Target, the B5 domain of the phenylalanine--tRNA ligase beta subunit from Rhodopirellula baltica: PARETVLLRPKRVAALLGLEIETAELDKILRSLGCEVSAFADGLQCVPPSWRHDLTREVDLIEEVARIHGYDQIPE

Starting antibody Fv (each chain numbered sequentially; H: marks heavy, L: light, and target residues have no prefix): VH: QVQLQESGPGLVKPSQTLSLTCSFSGFSLTSIFDIIGWIRQPSGKGLEWLAHININDKKIYNPSLKSRLTISKDTSKNQVSLKITSVTAADTAVYFCARLTLGYSDGNSWGQGTLVTVSS VL: DIQMTQSTSSLSASVGDRVTITCRASQSIGIIVNWYQQKPGKAVKLLIYWEDKLPSGVPSRFSGSGSGTDYTLTISSLQQEDFATYFCQQIRSMLLTFGQGTKLEIK

This is the structural model for those sequences.
Amino acid sequence: PARETVLLRPKRVAALLGLEIETAELDKILRSLGCEVSAFADGLQCVPPSWRHDLTREVDLIEEVARIHGYDQIPE
Amino acid sequence: QVQLQESGPGLVKPSQTLSLTCSFSGFSLTSIFDIIGWIRQPSGKGLEWLAHININDKKIYNPSLKSRLTISKDTSKNQVSLKITSVTAADTAVYFCARLTLGYSDGNSWGQGTLVTVSS
Amino acid sequence: DIQMTQSTSSLSASVGDRVTITCRASQSIGIIVNWYQQKPGKAVKLLIYWEDKLPSGVPSRFSGSGSGTDYTLTISSLQQEDFATYFCQQIRSMLLTFGQGTKLEIK
């Protein structure tokens, strides 16, 4: 079956995490999760791997970015 | 069924510390974006966010009030607490506890609020 | 500091009217905008999240729009139960800021 695409926008990452993470780093993180990633308009278009049924929304990707980048680097 | 209930002293004298407790049930925190927060509303005025705490005890405070605020969580009791030090008449308000889901539609739920009056 | 401004504090309208409530952010970079409804004696309710998304259970007559600094909540055909105060709210760097509210009164 077709896999859904999910958009990840750096400005939403900044709003929810308080971190400005470079697009190149976001691309690296998403690919490390097994995502197919392409550039799109104001962000990255992500196809999550078929075994990650929990990655269906932008906020799901932002949570994975937080986990991999490091929770302890999120400002207080 | 999701419930949040605020508990507070009703009346507090100036310069004292205001302590509030939120008891909640009917849900679990499952995401770092699934937070419990405190919001207040002075009579006839707007809403002011005070602080929130997430599943990992990440605490975020309103910067204008941060020096007077302490938020904490007791998972074993399903409670979130807020302390506000050195209160004045400006702290008189209805205080709300809310589950706020920063990137989702479901899980947003507010308590009914508890009035706290600061008066000599 | 980031501010959310609701320039109209009070608004009167009739059942069936199209109503637009506006909200202006002092800065646009890195924000997410939500809308809430507050009725006397009722818990505050999320109406719109992430500028234009409608939660399950919220009537389709409510919609949100906007980008940059200017955001709107629209009620396409006002109903009696829509008497309430409406707040916009932004998220930036995990900080939450509410607008001052717009009270909607039904004639």
């Amino acid at each position: 079956p077709a896999r859904e695409t999910v958009l990840l926008r750096p400005k939403r990452v900044a709003a929810l995490l308080g971190l400005e993470i470079e697009t190149a780093e976001l691309d690296k993180i998403l690919r490390s999760l097994g995502c197919e990633v392409s550039a799109f308009a104001d962000g990255l278009q992500c196809v999550p791997p078929s075994w990650r049924h929990d990655l269906t929304r932008e906020v799901d990707l932002i949570e994975e970015v937080a986990r991999i980048h490091g929770y302890d680097q999120i400002p207080e | 069924q999701v419930q949040l209930q605020e508990s507070g002293p009703g009346l507090v004298k100036p310069s004292q510390t205001l302590s509030l407790t939120c008891s909640f049930s009917g849900f679990s925190l499952t995401s770092i974006f699934d937070i419990i927060g405190w919001i207040r509303q002075p009579s006839g005025k707007g809403l002011e966010w005070l602080a929130h705490i997430n599943i990992n005890d990440k605490k975020i405070y309103n910067p204008s009030l941060k020096s007077r605020l302490t938020i904490s969580k007791d998972t074993s009791k399903n409670q979130v607490s807020l302390k506000i030090t050195s209160v004045t008449a400006a702290d008189t308000a209805v205080y709300f506890c809310a589950r706020l889901t920063l990137g989702y539609s479901d899980g947003n739920s507010w308590g009914q609020g508890t009035l706290v009056t600061v008066s000599s | 500091d980031i501010q959310m401004t609701q320039s109209t504090s009070s608004l009167s309208a009739s059942v069936g009217d199209r109503v637009t409530i506006t909200c202006r952010a002092s800065q646009s970079i890195g924000i997410i905008v939500n809308w809430y409804q507050q009725k006397p004696g009722k818990a505050v309710k999320l109406l719109i999240y992430w500028e234009d998304k409608l939660p399950s259970g919220v009537p389709s007559r409510f919609s949100g729009s906007g980008s940059g600094t200017d955001y709107t909540l629209t009620i396409s055909s006002l109903q009696q139960e829509d008497f309430a105060t409406y707040f916009c709210q932004q998220i930036r760097s995990m900080l939450l800021t509410f607008g001052q509210g717009t009270k909607l009164e039904i004639k």

All structures and binding outcomes here are computed, not measured.

## Variant 1

Would you expect H:I32R + H:L102V to help this binder engage the target?

Result: No, it should greatly hinder engagement. H:Ile32 rests against target Glu63 and Tyr71, with a backbone hydrogen bond to Glu63, while H:Leu102 only grazes Leu16. The variant cannot be placed reliably on the target. Arginine may fit the isoleucine's site poorly, but either replacement could be responsible.

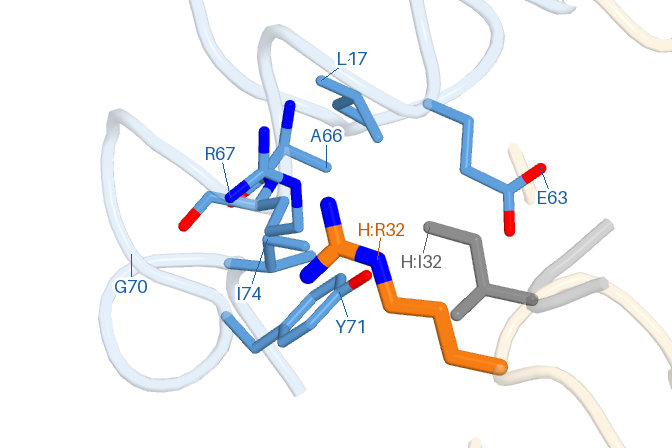
H:I32R overlaid on the parent's pose, with the old side chain gray, the new one orange, and target residues including Glu63 and Tyr71 blue. In every panel, a dashed line is a polar contact in that particular model; the text goes by what most predictions agree on, which may be fewer bonds.

## Variant 2

Is L:S93D better, worse, or the same as the parent sequence for binding the target?

Result: Predicted to be worse. L:Ser93 forms a backbone-to-backbone hydrogen bond with Ala15, and with aspartate no dependable pose emerges. That bond needs no particular side chain, so the cost may come from bringing a charge close to the target's backbone.

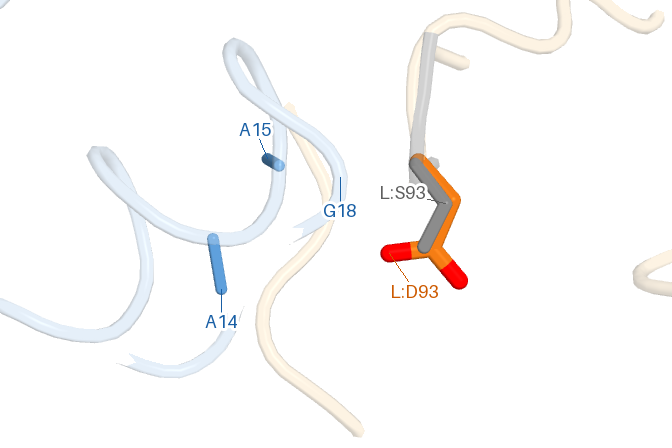
L:S93D beside target Ala14, Ala15 and Gly18.

## Variant 3

In what direction, if any, would L:M94Q move binding to the target?

Result: Predicted binding stays about where it was. L:Met94 lies against Leu17, Ile74 and Pro75, whereas glutamine contacts Leu16 and Leu17. Both make a backbone hydrogen bond with Ala15, and the exchanged contacts may roughly balance. The parent sequence is kept.

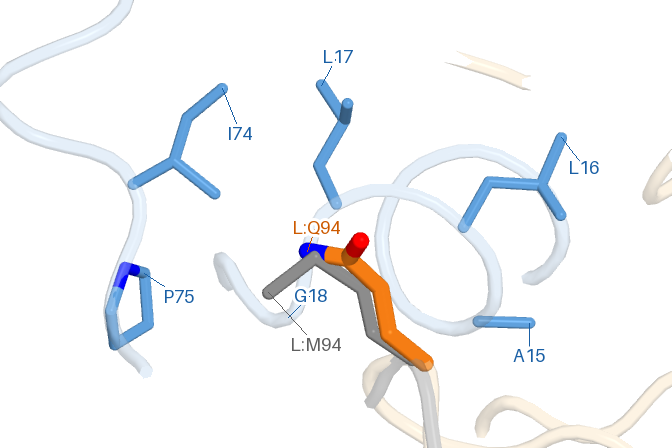
L:M94Q with target Ala15, Leu16, Leu17, Ile74 and Pro75.

## Variant 4

Were the binder to carry H:F33R + L:W50L, how would it fare against the target?

Result: Likely far worse than the parent sequence. H:Phe33 covers Leu16, Leu17, Val59, Ile62 and Glu63, while L:Trp50 meets Arg12, Leu16 and Glu58. The variant yields no convincing complex. Putting a charge on a largely hydrophobic patch and shrinking a broad aromatic contact could both hurt.

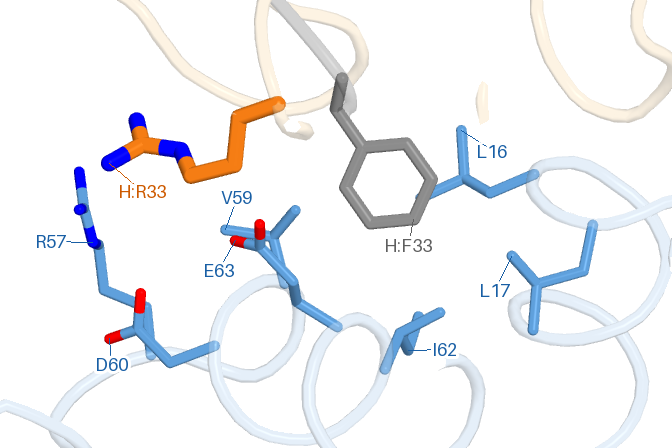
H:F33R overlaid on the parent's pose, among target Leu16, Leu17, Val59, Ile62 and Glu63.

## Variant 5

Following L:I91T, how does the binder compare with the parent sequence?

Result: It is predicted to bind far worse. L:Ile91 only brushes Ala15 and Leu16, yet the smaller, polar threonine leaves the pose uncertain. Such light contacts do not explain the loss; perhaps isoleucine supports the antibody's own loops.

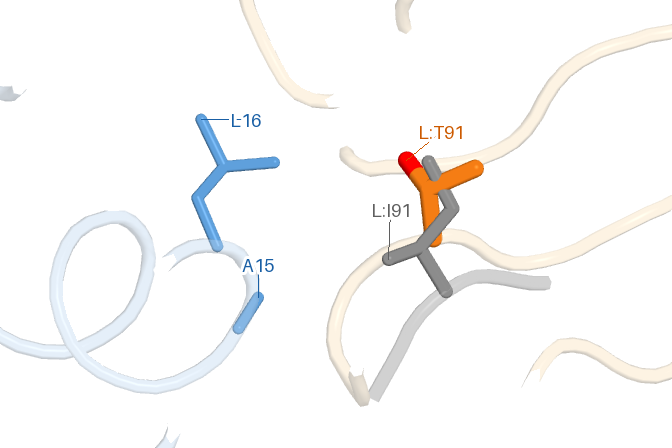
L:I91T overlaid on the parent's pose, near target Ala15 and Leu16.

## Variant 6

Would you expect L:E51R to help this binder engage the target?

Result: No, it should severely hinder engagement. L:Glu51 forms a salt bridge with Arg12, and the variant has no reliable placement. Reversing the charge probably turns that attraction into repulsion.

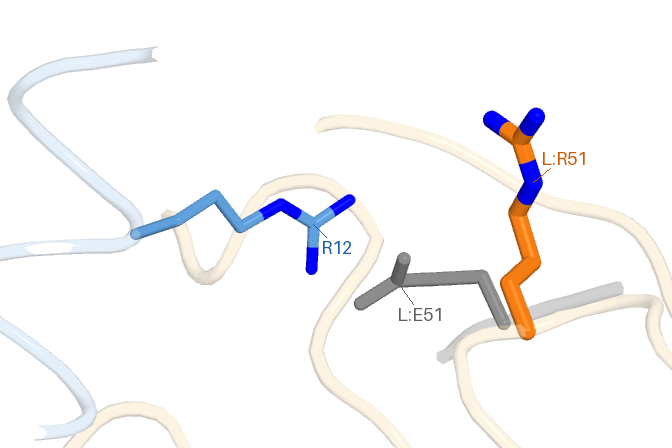
L:E51R overlaid on the parent's pose, beside target Arg12.

## Variant 7

Is L:E51D better, worse, or the same as the parent sequence for binding the target?

Result: Predicted to be better. Aspartate keeps the Arg12 salt bridge with a side chain one carbon shorter. Elsewhere, H:Asn54 gains a hydrogen bond to Tyr71, H:Lys58 meets Tyr71, and L:Arg92 meets Ala15. H:Lys58 lets go of Pro75 and Glu76, and L:Ile32 of Arg12. The shorter acid may let the antibody settle more favorably. L:E51D joins the parent sequence.

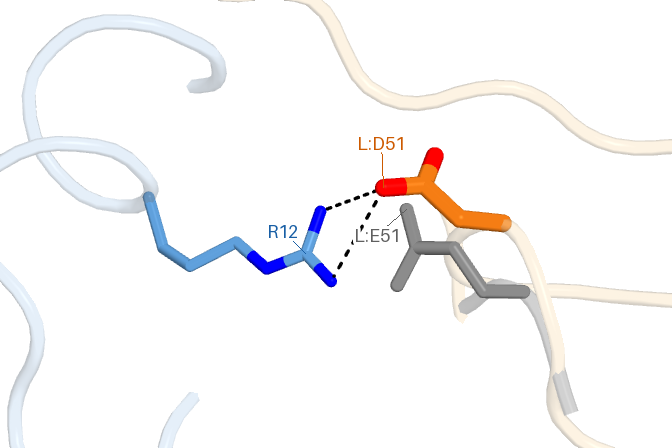
L:E51D beside target Arg12.

## Variant 8

In what direction, if any, would H:K58V move binding to the target?

Result: Downward, by prediction. H:Lys58 leans on Tyr71, but valine makes no consistent target contact, and the hydrogen bond from H:Asn54 to Tyr71 also disappears. The short, branched side chain probably lacks the necessary reach.

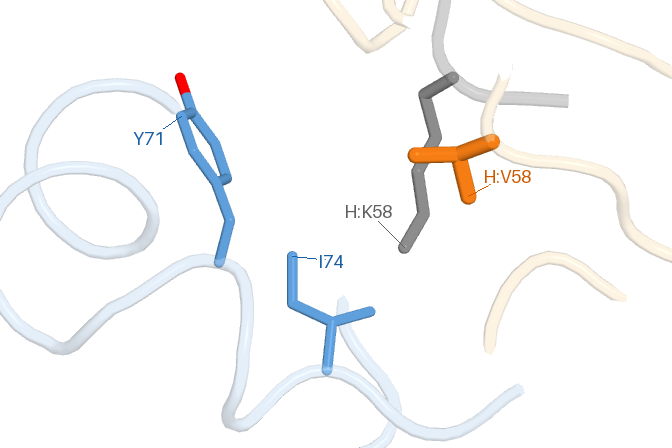
H:K58V with target Tyr71 and Ile74.

## Variant 9

Were the binder to carry L:I31R + L:I91F, how would it fare against the target?

Result: Likely far worse than the parent sequence. L:Ile31 skims Arg12 and Ala15, and L:Ile91 skims Ala15 and Leu16. With both replaced, no trustworthy pose is found. The new arginine might repel Arg12, or L:91 might need isoleucine's shape, as the threonine variant also suggests. The pair cannot separate these possibilities.

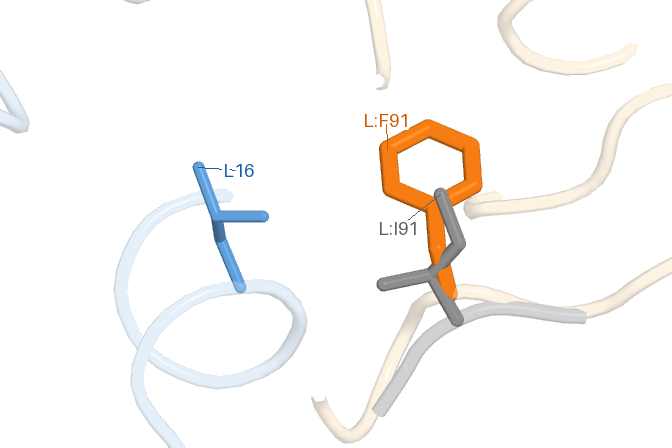
L:I91F overlaid on the parent's pose, near target Leu16.

## Variant 10

Following L:G30W, how does the binder compare with the parent sequence?

Result: It is expected to bind comparably. L:Gly30 scarcely reaches Ala15, whereas tryptophan lies against Lys11 and Ala14. However, a salt bridge that L:Arg92 makes with Glu20 in the parent is lost, possibly offsetting the added contact. The replacement is not kept.

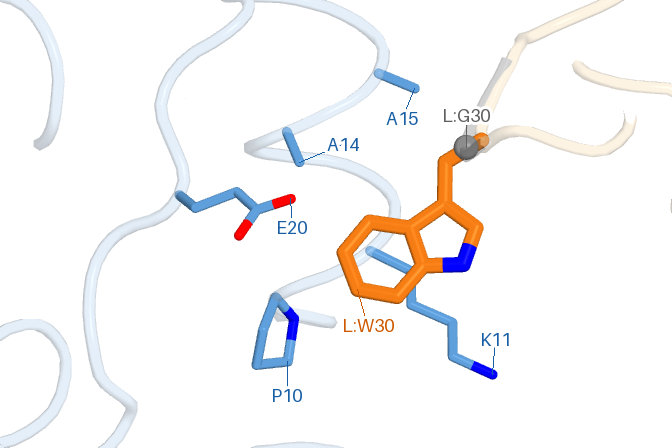
L:G30W with target Lys11, Ala14, Ala15 and Glu20.

## Variant 11

Would you expect L:M94Q to help engagement now that the parent sequence carries L:E51D?

Result: No, it should hinder engagement. In this parent, L:Met94 contacts Ile74 and makes its backbone hydrogen bond with Leu16. Glutamine retains only glancing contacts with Ala15, Leu16 and Ile74. A previously neutral replacement now carries a cost, perhaps because the loop sits differently.

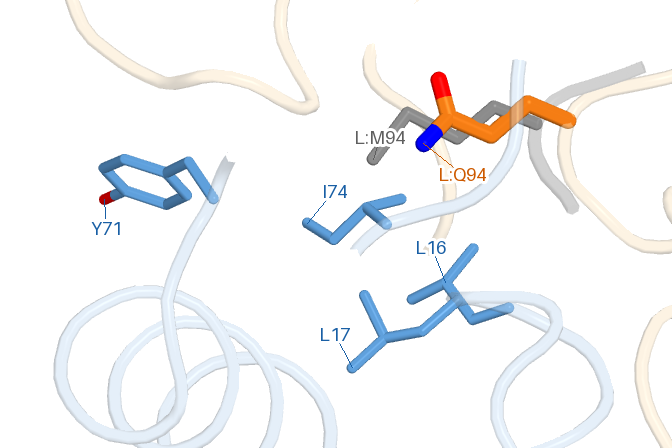
L:M94Q with target Leu16, Leu17, Tyr71 and Ile74.

## Variant 12

Is L:M94Y better, worse, or the same as the parent sequence for binding the target?

Result: Predicted to be worse. Tyrosine preserves methionine's contact with Ile74 but loses the backbone hydrogen bond to Leu16. Its polar hydroxyl may be poorly suited to this hydrophobic part of the target.

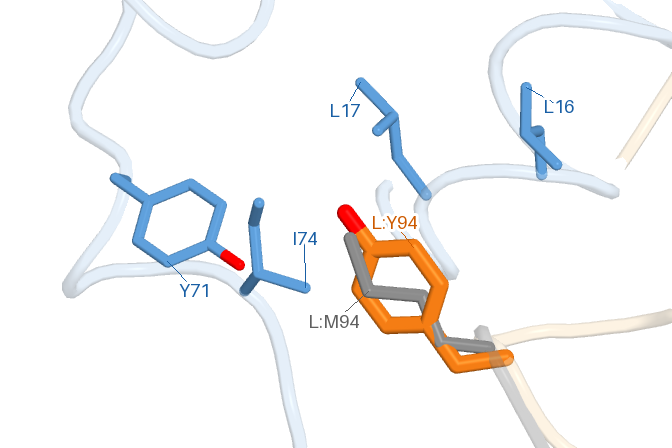
L:M94Y with target Leu16, Leu17, Tyr71 and Ile74.

## Variant 13

In what direction, if any, would H:Y104T + L:S93M move binding to the target?

Result: Downward, as modelled. H:Tyr104 spans Arg57 and Val59, while threonine reaches only Val59. L:Met93 keeps the Ala15 backbone bond and adds contacts with Ala14 and Gly18. Among other shifts, L:Arg92 loses both Ala15 and its Glu20 salt bridge. The losses may outweigh the new packing, though neither replacement is tested alone.

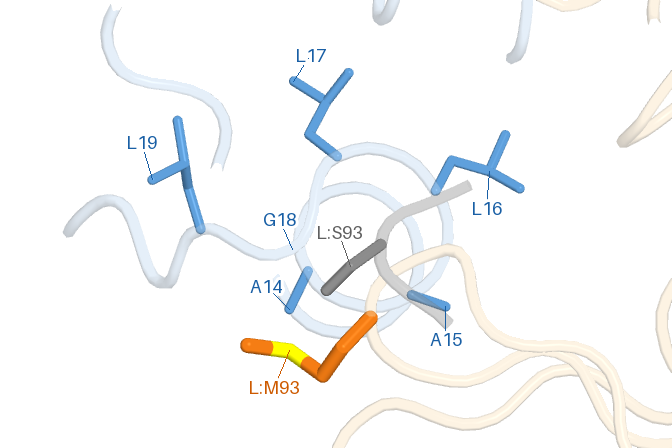
L:S93M near target Ala14, Ala15 and Gly18.

## Variant 14

Were the binder to carry H:S31R + L:G30D, how would it fare against the target?

Result: Likely better than the parent sequence. Where H:Ser31 offered a hydrogen bond to Glu63, arginine forms salt bridges with Asp60 and Glu63, despite lying near the positive Arg57. L:Asp30 trades glycine's faint Ala15 contact for packing against Lys11. L:Trp50 also gains contacts with Leu16 and Ile62 and a hydrogen bond to Glu58. Better charge matching is a plausible reason, although each replacement's share is unknown. Both are carried forward.

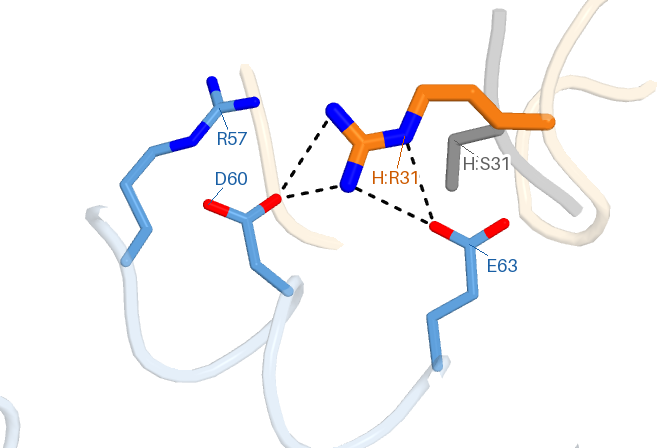
H:S31R with target Arg57, Asp60 and Glu63.

## Variant 15

Following H:F33K + L:S93H, how does the binder compare with the parent sequence?

Result: It is predicted to bind worse. H:Lys33 keeps only Glu63, giving up phenylalanine's contacts with Leu16, Leu17, Val59 and Ile62, and neighboring H:Ile32 loses its backbone bond to Glu63. L:His93 retains the Ala15 backbone bond, adds one to Leu16 and touches Gly18. Uncovering the hydrophobic patch probably outweighs the gains, but histidine could also contribute to the decline.

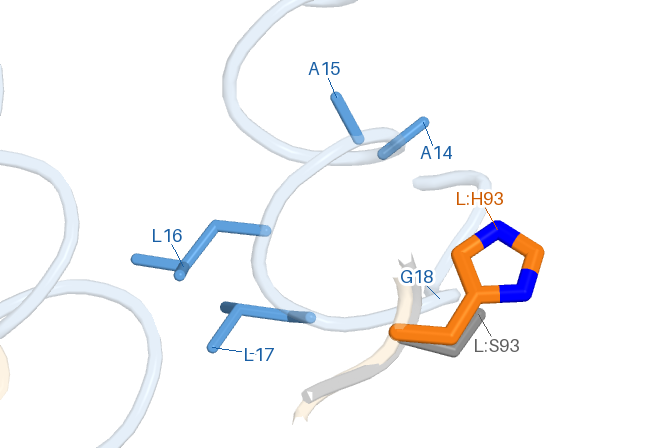
L:S93H near target Ala15, Leu16 and Gly18.

## Variant 16

Would you expect H:I60W + L:M94F to help this binder engage the target?

Result: Yes, it should help. H:Trp60 keeps isoleucine's Glu76 contact and adds a hydrogen bond to the Pro75 backbone. L:Phe94 loses the Leu16 backbone bond but meets Leu17 as well as Ile74. Elsewhere, H:Lys58 regains Glu76 and L:Arg92 loses its Glu20 salt bridge. Tryptophan's ring NH can donate a hydrogen bond, and phenylalanine lacks tyrosine's hydroxyl, so either or both may explain the gain. Both are kept.

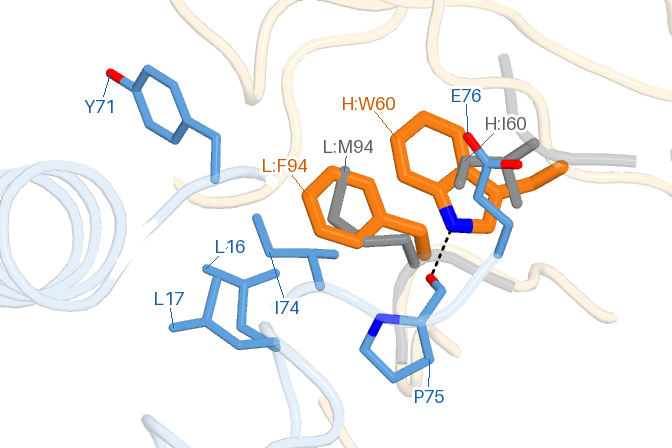
H:I60W + L:M94F with target Leu17, Ile74, Pro75 and Glu76.

## The best design

The best design carries H:S31R + H:I60W + L:G30D + L:E51D + L:M94F. It is predicted to bind far better than the start, with moderate confidence in the modelled interface.

Final sequence: VH: QVQLQESGPGLVKPSQTLSLTCSFSGFSLTRIFDIIGWIRQPSGKGLEWLAHININDKKWYNPSLKSRLTISKDTSKNQVSLKITSVTAADTAVYFCARLTLGYSDGNSWGQGTLVTVSS VL: DIQMTQSTSSLSASVGDRVTITCRASQSIDIIVNWYQQKPGKAVKLLIYWDDKLPSGVPSRFSGSGSGTDYTLTISSLQQEDFATYFCQQIRSFLLTFGQGTKLEIK

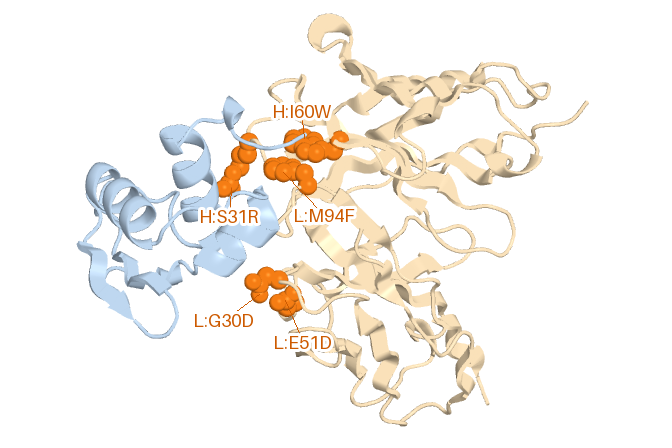
The whole final complex, with the target pale blue, the binder pale orange, and side chains that differ from the start as orange spheres.

## What this target wants

The predictions favor hydrophobic cover over target Leu16, Leu17, Val59, Ile62 and Ile74, supplied by the aromatic rings of H:Phe33, L:Trp50 and L:Phe94. Alongside them, H:Ile32 meets Glu63 and Tyr71, and H:Tyr104 meets Arg57 and Val59.

Around this patch, they favor complementary charges. The clearest case is a short acid at L:51 facing Arg12. Arginine at H:31 facing Asp60 and Glu63 and aspartate at L:30 near Lys11 are supported only as a pair, as are H:Trp60 and L:Phe94. Toward the target's C-terminus, the long H:Lys58 and H:Trp60 offer hydrogen bonds to its backbone.

The predictions argue against a positive charge at L:51, a short side chain at H:58, aspartate in place of L:Ser93, and polar groups at L:94 once L:Asp51 is present. Paired replacements also caution against positive charges at H:32 and H:33. L:Ile91 appears worth keeping, however lightly it touches the target.